# Side-chain changes in a nanobody directed at a polymerase nucleotidyl transferase domain-containing protein

The target is a polymerase nucleotidyl transferase domain-containing protein.

Target sequence: MPVRSLNSSVLKWPDKEAAVLSLLEWTKEIVKNRDDIVKVGYFGSYARGDWGVGSDLDIIVIVKKSEIPFDKRSAEWDTEGISVPVDLLVYTEEEYENMKTSNSGFCRAIEKEVEWIYPY

Starting nanobody, numbered sequentially along the chain: DVQLQESGGGLVQAGGSLRLSCAASGSLSSFVLKGWWRQAPGKEREFVARINRSGSTLLADSVKGRFTISIDSAENTLALQMNRLKPEDTAVYYCFAIGANDYWGQGTQVTVSS

In silico complex, binder last:
């Protein structure tokens, strides 16, 4: 097992940063095993900075294609590695582009807040 | 492979200022978190400050209001402006960049005399 001399897992990060780093590590693992991930980001209270005890980390993942209906996609994803409760949205690239083109209110809210962590 | 090199450390009297710089051999914009940690002899490493991709900053409570973190995109350097320095700020300061891979600088000594 490779060992880094300064490993982030032994440092005590502020709570928000620890959550974001766990999302980054999760992202690194999922992109190793699949080539269909286009973007990963977080939004909502963690991105705005007004998160609190019990807040979910709102995650958005953009994939190339999906045969799974939107409302059932999140159940197909294992988010165990993320250190806080997660609220996951999974869009296809086409779906997300269509939302942007139609200027949906929800898409505008996401684009205003989102912190994309992948691609790197 | 990215290399980080700190500079700007030194000896300063309490109440003084120093500006640390961290030069990166690769683009800092590709990293999710960039910032500074510090370690005084015999103590655990202490988070100081970070800046994310969107430019949002966070400083530790112990330095808030005294330290400022910034990125100079043209020079591809990360900076820590330290004002109103106190003896308890004495430490080796390390810059870091975290993304697909994690990188740390070798450290620069800051010593604040009373």
């Amino acid at each position: 097992m490779p060992v880094r001399s300064l490993n982030s897992s032994v440092l005590k990060w502020p709570d928000k940063e620890a959550a974001v780093l766990s999302l980054l590590e999760w992202t690194k693992e999922i992109v190793k095993n699949r080539d269909d991930i286009v973007k990963v980001g977080y939004f909502g209270s963690y991105a705005r900075g007004d998160w609190g005890v019990g807040s979910d980390l709102d995650i958005i993942v953009i994939v190339k294609k999906s045969e799974i209906p939107f409302d059932k996609r999140s159940a197909e994803w294992d988010t165990e590695g993320i250190s806080v409760p997660v609220d996951l949205l999974v869009y296809t690239e086409e779906e997300y582009e269509n939302m942007k083109t139609s200027n949906s209110g929800f898409c505008r809210a996401i684009e205003k807040e989102v912190e994309w962590i992948y691609p790197y | 492979d990215v290399q980080l090199q700190e500079s700007g450390g030194g000896l300063v009297q309490a109440g003084g200022s120093l500006r640390l710089s961290c030069a990166a051999s690769g683009s800092l914009s590709s990293f999710v978190l960039k910032g500074w940690w510090r370690q005084a002899p015999g103590k655990e490493r202490e988070f100081v400050a970070r800046i994310n991709r969107s430019g949002s900053t966070l400083l530790a409570d112990s330095v808030k209001g005294r330290f400022t973190i910034s990125i100079d995109s043209a020079e591809n350097t990360l900076a820590l402006q330290m004002n109103r320095l106190k003896p308890e700020d004495t430490a080796v300061y390390y810059c870091f960049a975290i993304g697909a891979n994690d990188y740390w600088g070798q450290g620069t000594q800051v010593t604040v005399s009373s």

All structures, and all gains, losses and ties reported here, are computed rather than measured.

## 1. Leu58His/Ala100Glu

The predicted affinity conferred by Leu58His/Ala100Glu exceeds that of the starting design, and this candidate becomes the running best. In CDR2, His58 retains leucine's packing against the target's Pro14 and adds packing and a hydrogen bond to Glu17. In CDR3, Glu100 repeats alanine's contacts with the target's Lys28 and Tyr120, while binder Asp102 loses its salt bridge to Lys28. The histidine bond may help, but neither change is tested alone.

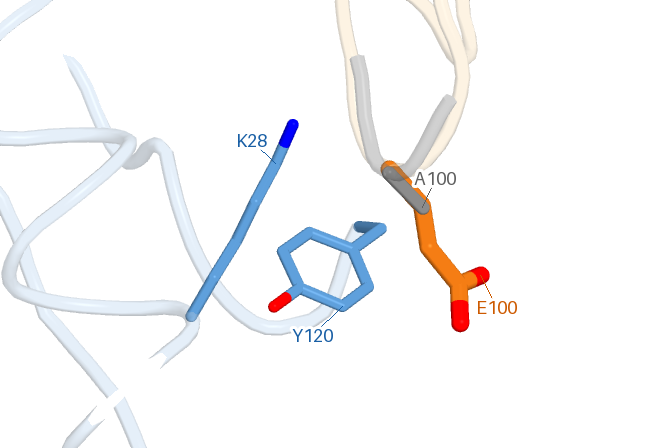
Ala100Glu beside Lys28 and Tyr120, with the old side chain gray, the new one orange and target residues blue. Only one of the repeated predictions is pictured each time, with dashes for its possible hydrogen bonds; the text goes by what most predictions agree on, which may be fewer bonds.

## 2. Ser54Gly/Ser56Arg

The Ser54Gly/Ser56Arg substitution is predicted to enhance affinity, and both CDR2 changes are carried forward. Gly54 bonds to the target's Glu115 through its backbone, replacing serine's hydrogen bond. Ser56 only grazes that glutamate, whereas Arg56 forms a salt bridge with it and hydrogen-bonds to the target backbone at Lys112 and Glu113. A long cation plausibly suits this acidic patch, although the pair shares the credit.

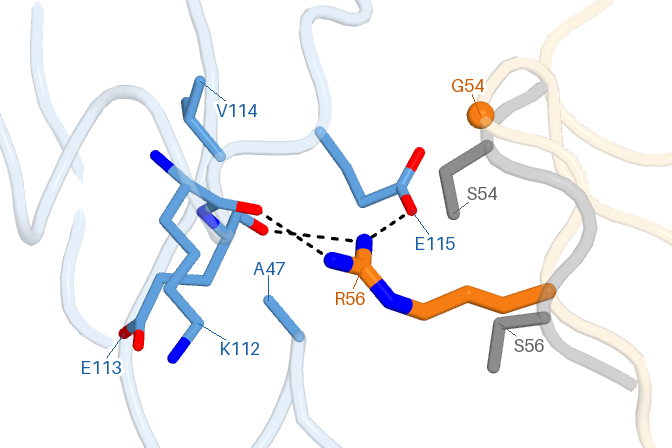
Ser54Gly/Ser56Arg with target residues Lys112, Glu113 and Glu115.

## 3. Arg50Asn

The Arg50Asn mutant looks like a large step backward in predicted affinity. In CDR2, Arg50 forms a salt bridge with the target's Glu17, despite lying near the like-charged Lys16. Asparagine cannot preserve that ion pair, but with no reliable complex modelled, the cause remains uncertain.

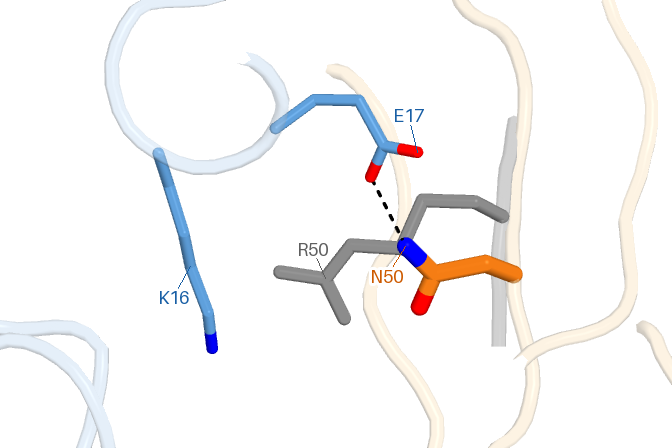
Arg50Asn near target residues Lys16 and Glu17.

## 4. Phe96Ile

The predicted affinity conferred by Phe96Ile falls far below that of the running best. Phe96, in CDR3, packs against the target's Trp13; isoleucine meets Leu11 instead. The binder shifts, and its Leu33 loses contact with the target's Glu17 and Leu21. An aromatic ring against the tryptophan appears to help seat the nanobody.

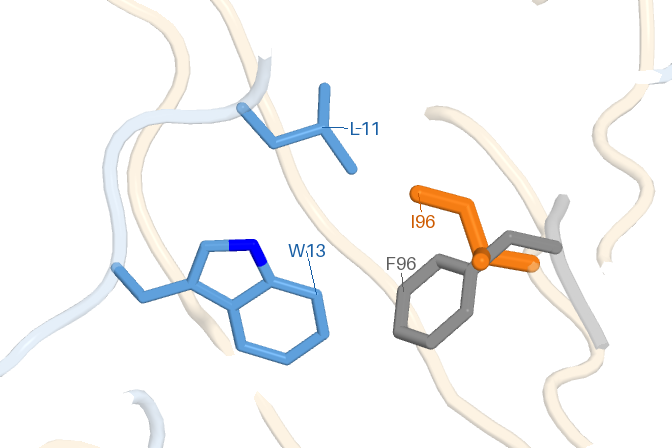
Phe96Ile with target residues Leu11 and Trp13.

## 5. Val32Asn/Phe96Lys

The Val32Asn/Phe96Lys substitution sharply reduces predicted affinity, and no dependable binding mode emerges. Val32, in CDR1, rests on the target's Leu24 and Ile117, and Phe96 on Trp13. Both changes bring polar groups to hydrophobic surfaces, so either could be responsible.

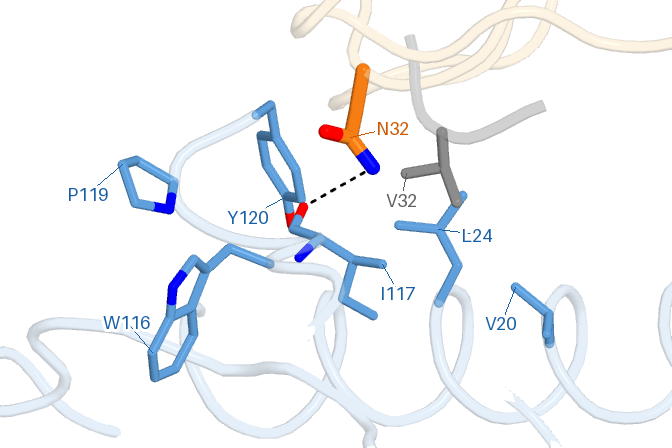
Val32Asn near target residues Val20, Leu24 and Ile117.

## 6. His58Arg

In the predictions, the His58Arg mutant looks like a major setback. The model cannot place it with confidence, whereas His58 packs against the target's Pro14 and bonds to Glu17. Since leucine is also accommodated, arginine may be too long, or its charge unwelcome near the target's Lys16.

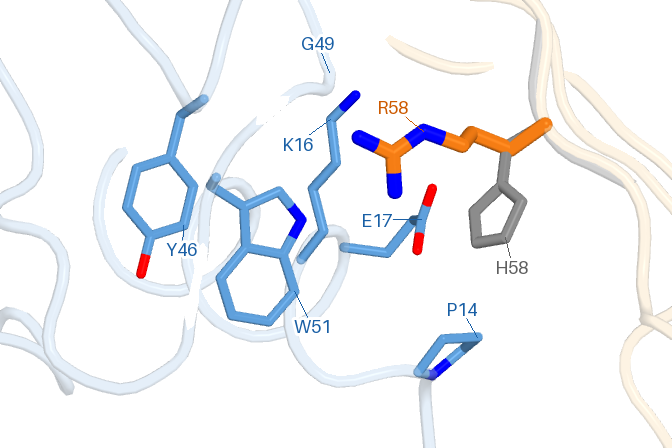
His58Arg laid onto the earlier design's pose, near target residues Pro14, Lys16 and Glu17.

## 7. Gly54Ala/Glu100Gly

The affinity conferred by Gly54Ala/Glu100Gly is predicted to trail far behind the running best, and the complex is poorly defined. Both original residues make backbone hydrogen bonds, Gly54 to the target's Glu115 and Glu100 to Lys28. Glycine at 100 might loosen CDR3 and forfeit packing on the target's Tyr120, but the two effects cannot be separated.

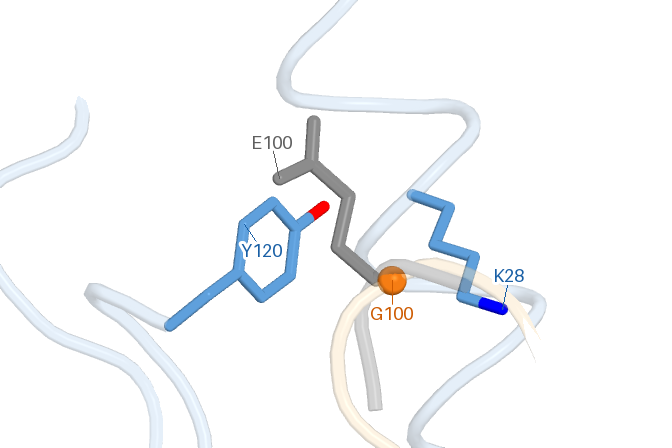
Glu100Gly laid onto the earlier design's pose, with target residues Lys28 and Tyr120.

## 8. Gly99Ser

The Gly99Ser substitution is expected to reduce affinity severely, and yields no credible docking arrangement. Gly99, in CDR3, hydrogen-bonds through its backbone to the target's Lys28. Serine has the same backbone groups, so the difficulty may be limited space or a loop conformation that favors glycine.

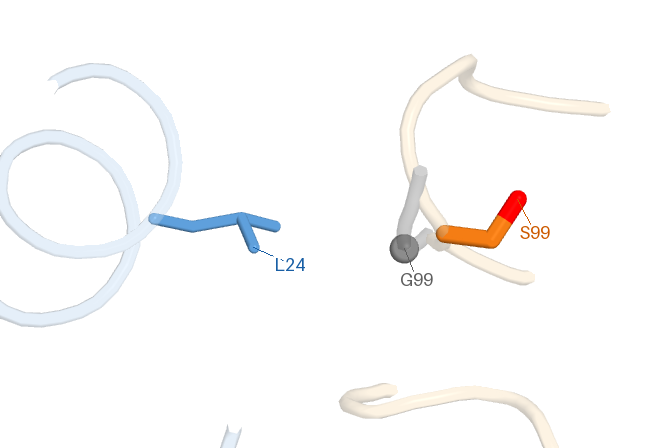
Gly99Ser laid onto the earlier design's pose, near target residue Leu24.

## 9. Ile98Glu

The Ile98Glu mutant looks much weaker in the model, which finds no convincing complex. Ile98, in CDR3, packs against the target's Trp13 and Leu21. Burying a carboxylate against these nonpolar side chains would probably be costly.

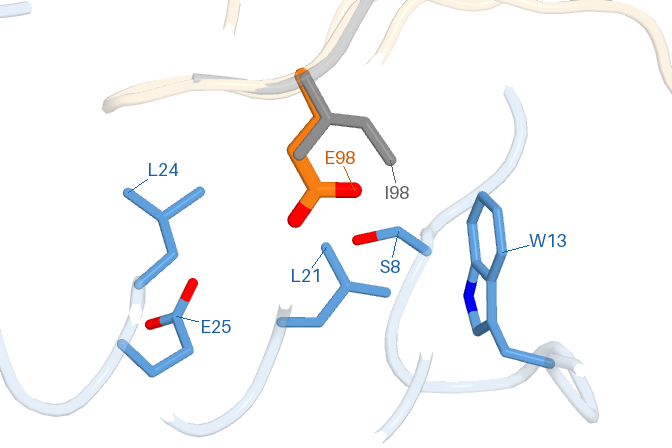
Ile98Glu laid onto the earlier design's pose, among target residues Trp13, Leu21 and Leu24.

## 10. Arg50Ser

The computed affinity conferred by Arg50Ser surpasses that of the running best, and the change is retained. Serine exchanges the salt bridge to the target's Glu17 for a hydrogen bond and removes the positive charge near Lys16. Framework Phe47 of the binder also gains packing against Glu17. Charge relief cannot be the whole explanation, because asparagine is also neutral and fares badly; the fit of the small hydroxyl probably matters.

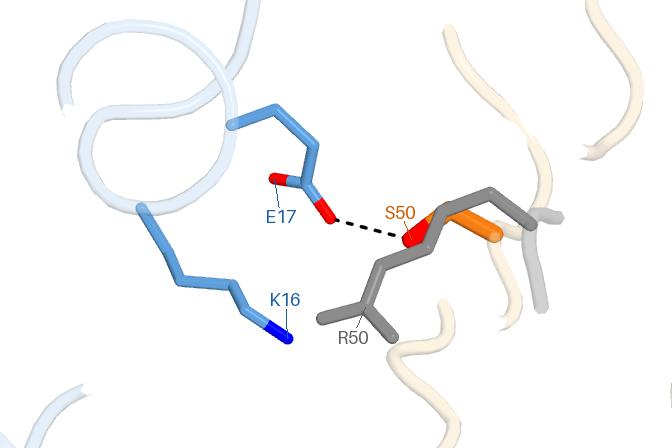
Arg50Ser near target residues Lys16 and Glu17.

## 11. Ser50Tyr/Asn52Tyr

The Ser50Tyr/Asn52Tyr substitution greatly lowers predicted affinity. Both CDR2 tyrosines hydrogen-bond to the target's Glu17, but position 52 gives up asparagine's bond to Glu115. The binder moves, and its framework Trp37 loses packing against the target's Lys12 and Trp13. The added bulk seems to displace the interface, though neither ring can be singled out.

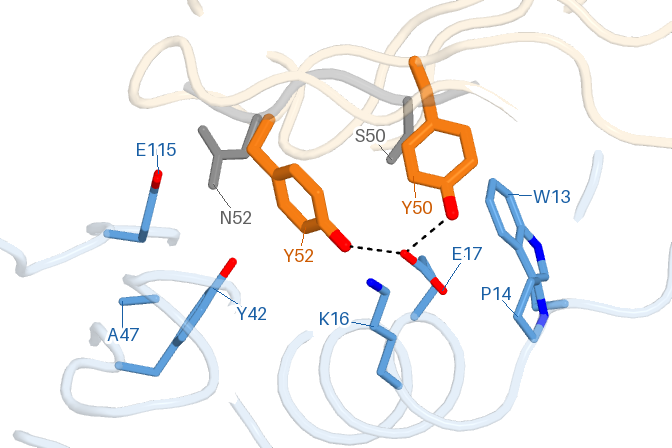
Ser50Tyr/Asn52Tyr with target residues Trp13, Glu17 and Glu115.

## 12. Ser50Asp/Ile98Val

The Ser50Asp/Ile98Val mutant looks like a steep decline in predicted affinity, with no trustworthy placement on the target. Aspartate puts a negative charge where serine bonds to the target's Glu17, and valine shortens the side chain that packs on Trp13 and Leu21. Repulsion, poorer packing or both could account for the result.

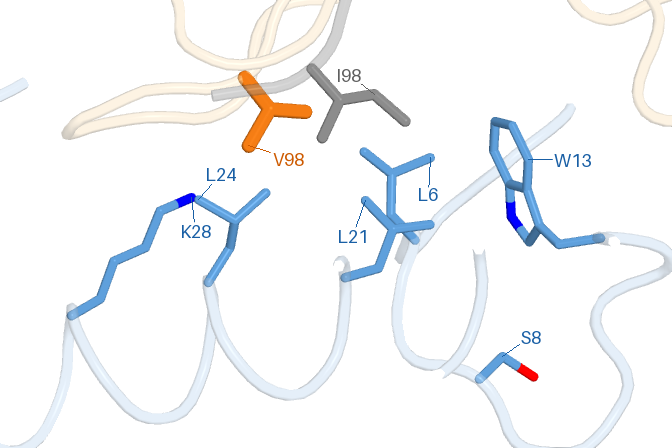
Ile98Val near target residues Trp13, Leu21 and Leu24.

## 13. Arg53Phe

The modelled affinity conferred by Arg53Phe lies far below that of the running best, and the binding mode is unresolved. Arg53, in CDR2, hydrogen-bonds to the target backbone at Trp116, Pro119 and Tyr120. Phenylalanine has no side-chain donors and presumably cannot anchor this terminal segment.

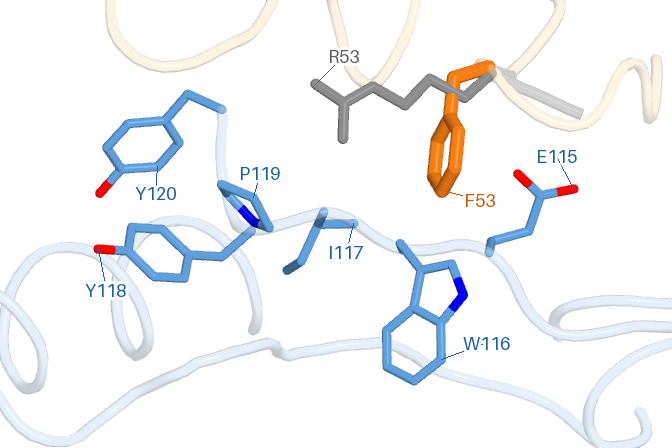
Arg53Phe laid onto the earlier design's pose, beside target residues Trp116, Pro119 and Tyr120.

## 14. Gly54Asn

The Gly54Asn substitution is essentially neutral with respect to predicted affinity, so glycine stays. Asn54 keeps the backbone bond to the target's Glu115 and adds hydrogen bonds to that residue and the Val114 backbone. These bring no evident benefit, perhaps because they merely replace bonds to water.

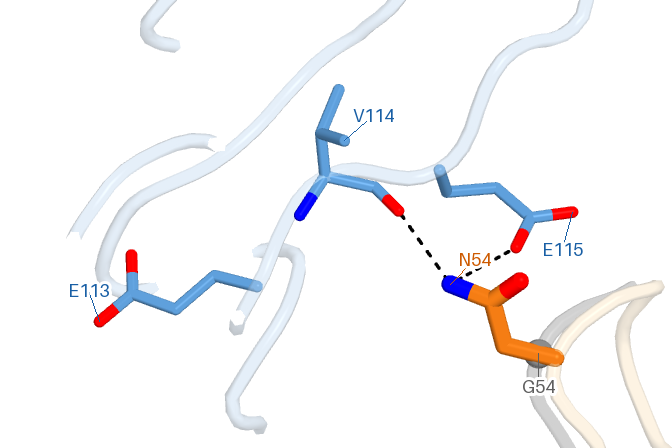
Gly54Asn with target residues Val114 and Glu115.

## 15. Leu33Met/Arg56Met

The Leu33Met/Arg56Met mutant looks about even in predicted affinity and is not adopted. In CDR1, Met33 extends leucine's packing on the target's Glu17 and Leu21 to Trp13 and Val20, although binder Val32 loses contact with Leu24. Met56 gives up the salt bridge to the target's Glu115 and rests against Arg48 and Gly49. Gains and losses may cancel, or both changes may matter little.

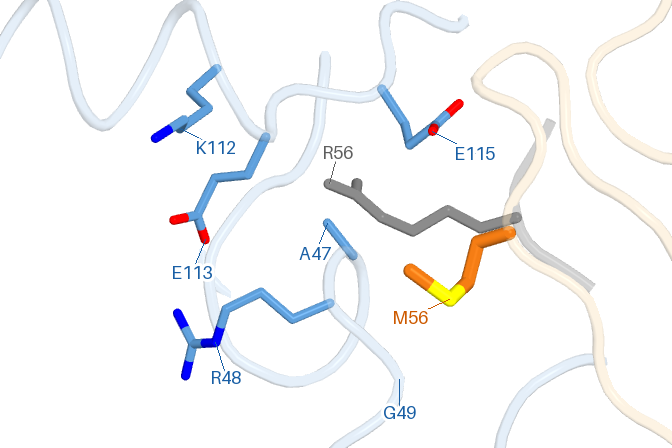
Arg56Met with target residues Arg48, Gly49, Glu113 and Glu115.

## 16. Gly54Asn/Asp102Tyr

The predicted affinity conferred by Gly54Asn/Asp102Tyr trails that of the running best. In CDR3, Tyr102 trades aspartate's hydrogen bond to the target's Ser8 for one to Glu25, and packs on Ser8, Leu21 and Glu25. However, Asn54 bonds to the target's Val114 rather than Glu115, and the binder's Trp37 and Arg45 lose contacts along the target's Leu11–Trp13 loop. Since Gly54Asn alone is neutral, the tyrosine is the likelier cause, at least in this combination.

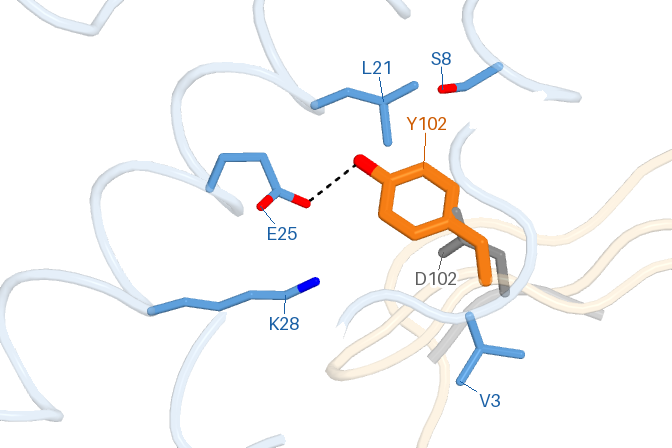
Asp102Tyr with target residues Ser8, Leu21 and Glu25.

## 17. Gly99Glu

The Gly99Glu substitution is predicted to reduce affinity drastically, leaving no well-defined complex. Glutamate could in principle pair with the target's Lys28, to which the glycine backbone bonds. Its poor showing, like that of serine, suggests that this position has little tolerance for a side chain.

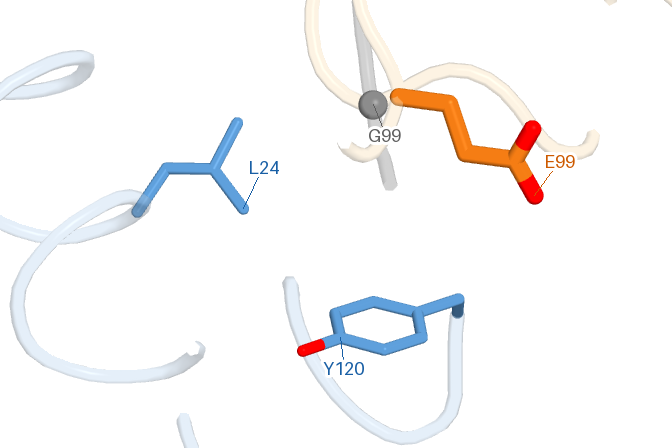
Gly99Glu laid onto the earlier design's pose, near target residues Leu24 and Tyr120.

## The resulting design and the target's preferences

The best design overall is candidate 10, which carries Arg50Ser/Ser54Gly/Ser56Arg/Leu58His/Ala100Glu. Its interface is modelled confidently, and its predicted affinity far exceeds that of the starting nanobody.

Final sequence: DVQLQESGGGLVQAGGSLRLSCAASGSLSSFVLKGWWRQAPGKEREFVASINRGGRTHLADSVKGRFTISIDSAENTLALQMNRLKPEDTAVYYCFAIGENDYWGQGTQVTVSS

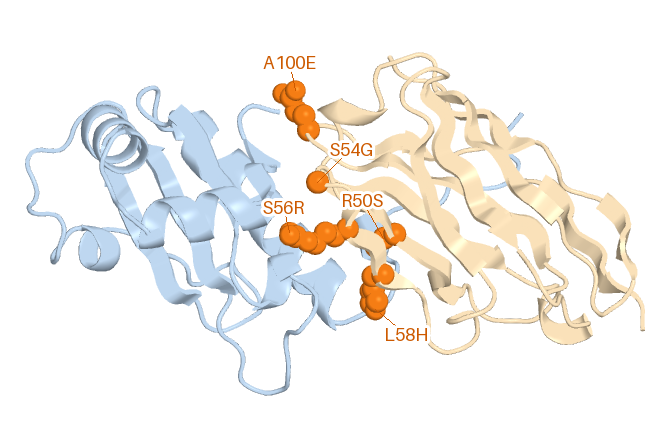
The final complex, with the target pale blue, the binder pale orange and side chains that differ from the start as orange spheres.

The predictions favor hydrophobic coverage of the target's Trp13, Leu21 and Leu24 by the binder's aromatic Phe96 and aliphatic Ile98, Leu33 and Val32. Framework Trp37, Arg45, Phe47 and Trp104 cover the target's loop residues from Leu6 to Pro14, and candidates that loosen Trp37's packing fare worse.

Around this core, the predictions favor well-fitted polar groups: Ser50 and His58 at the target's Glu17, Asn52 at Glu115, and Arg53 against the terminal backbone. Binder position 54 accepts glycine or asparagine, and Arg56 complements the target's Glu115 without being demonstrably essential. Position 99 favors glycine, whose backbone meets the target's Lys28.

The changes to avoid, on these predictions, are charge in the hydrophobic core, loss of the ring at 96 or the donors at 53, a side chain at 99, asparagine at 50, arginine at 58, paired tyrosines at 50 and 52, and probably tyrosine at 102. Additional contacts appear to help only when the existing interface stays in place.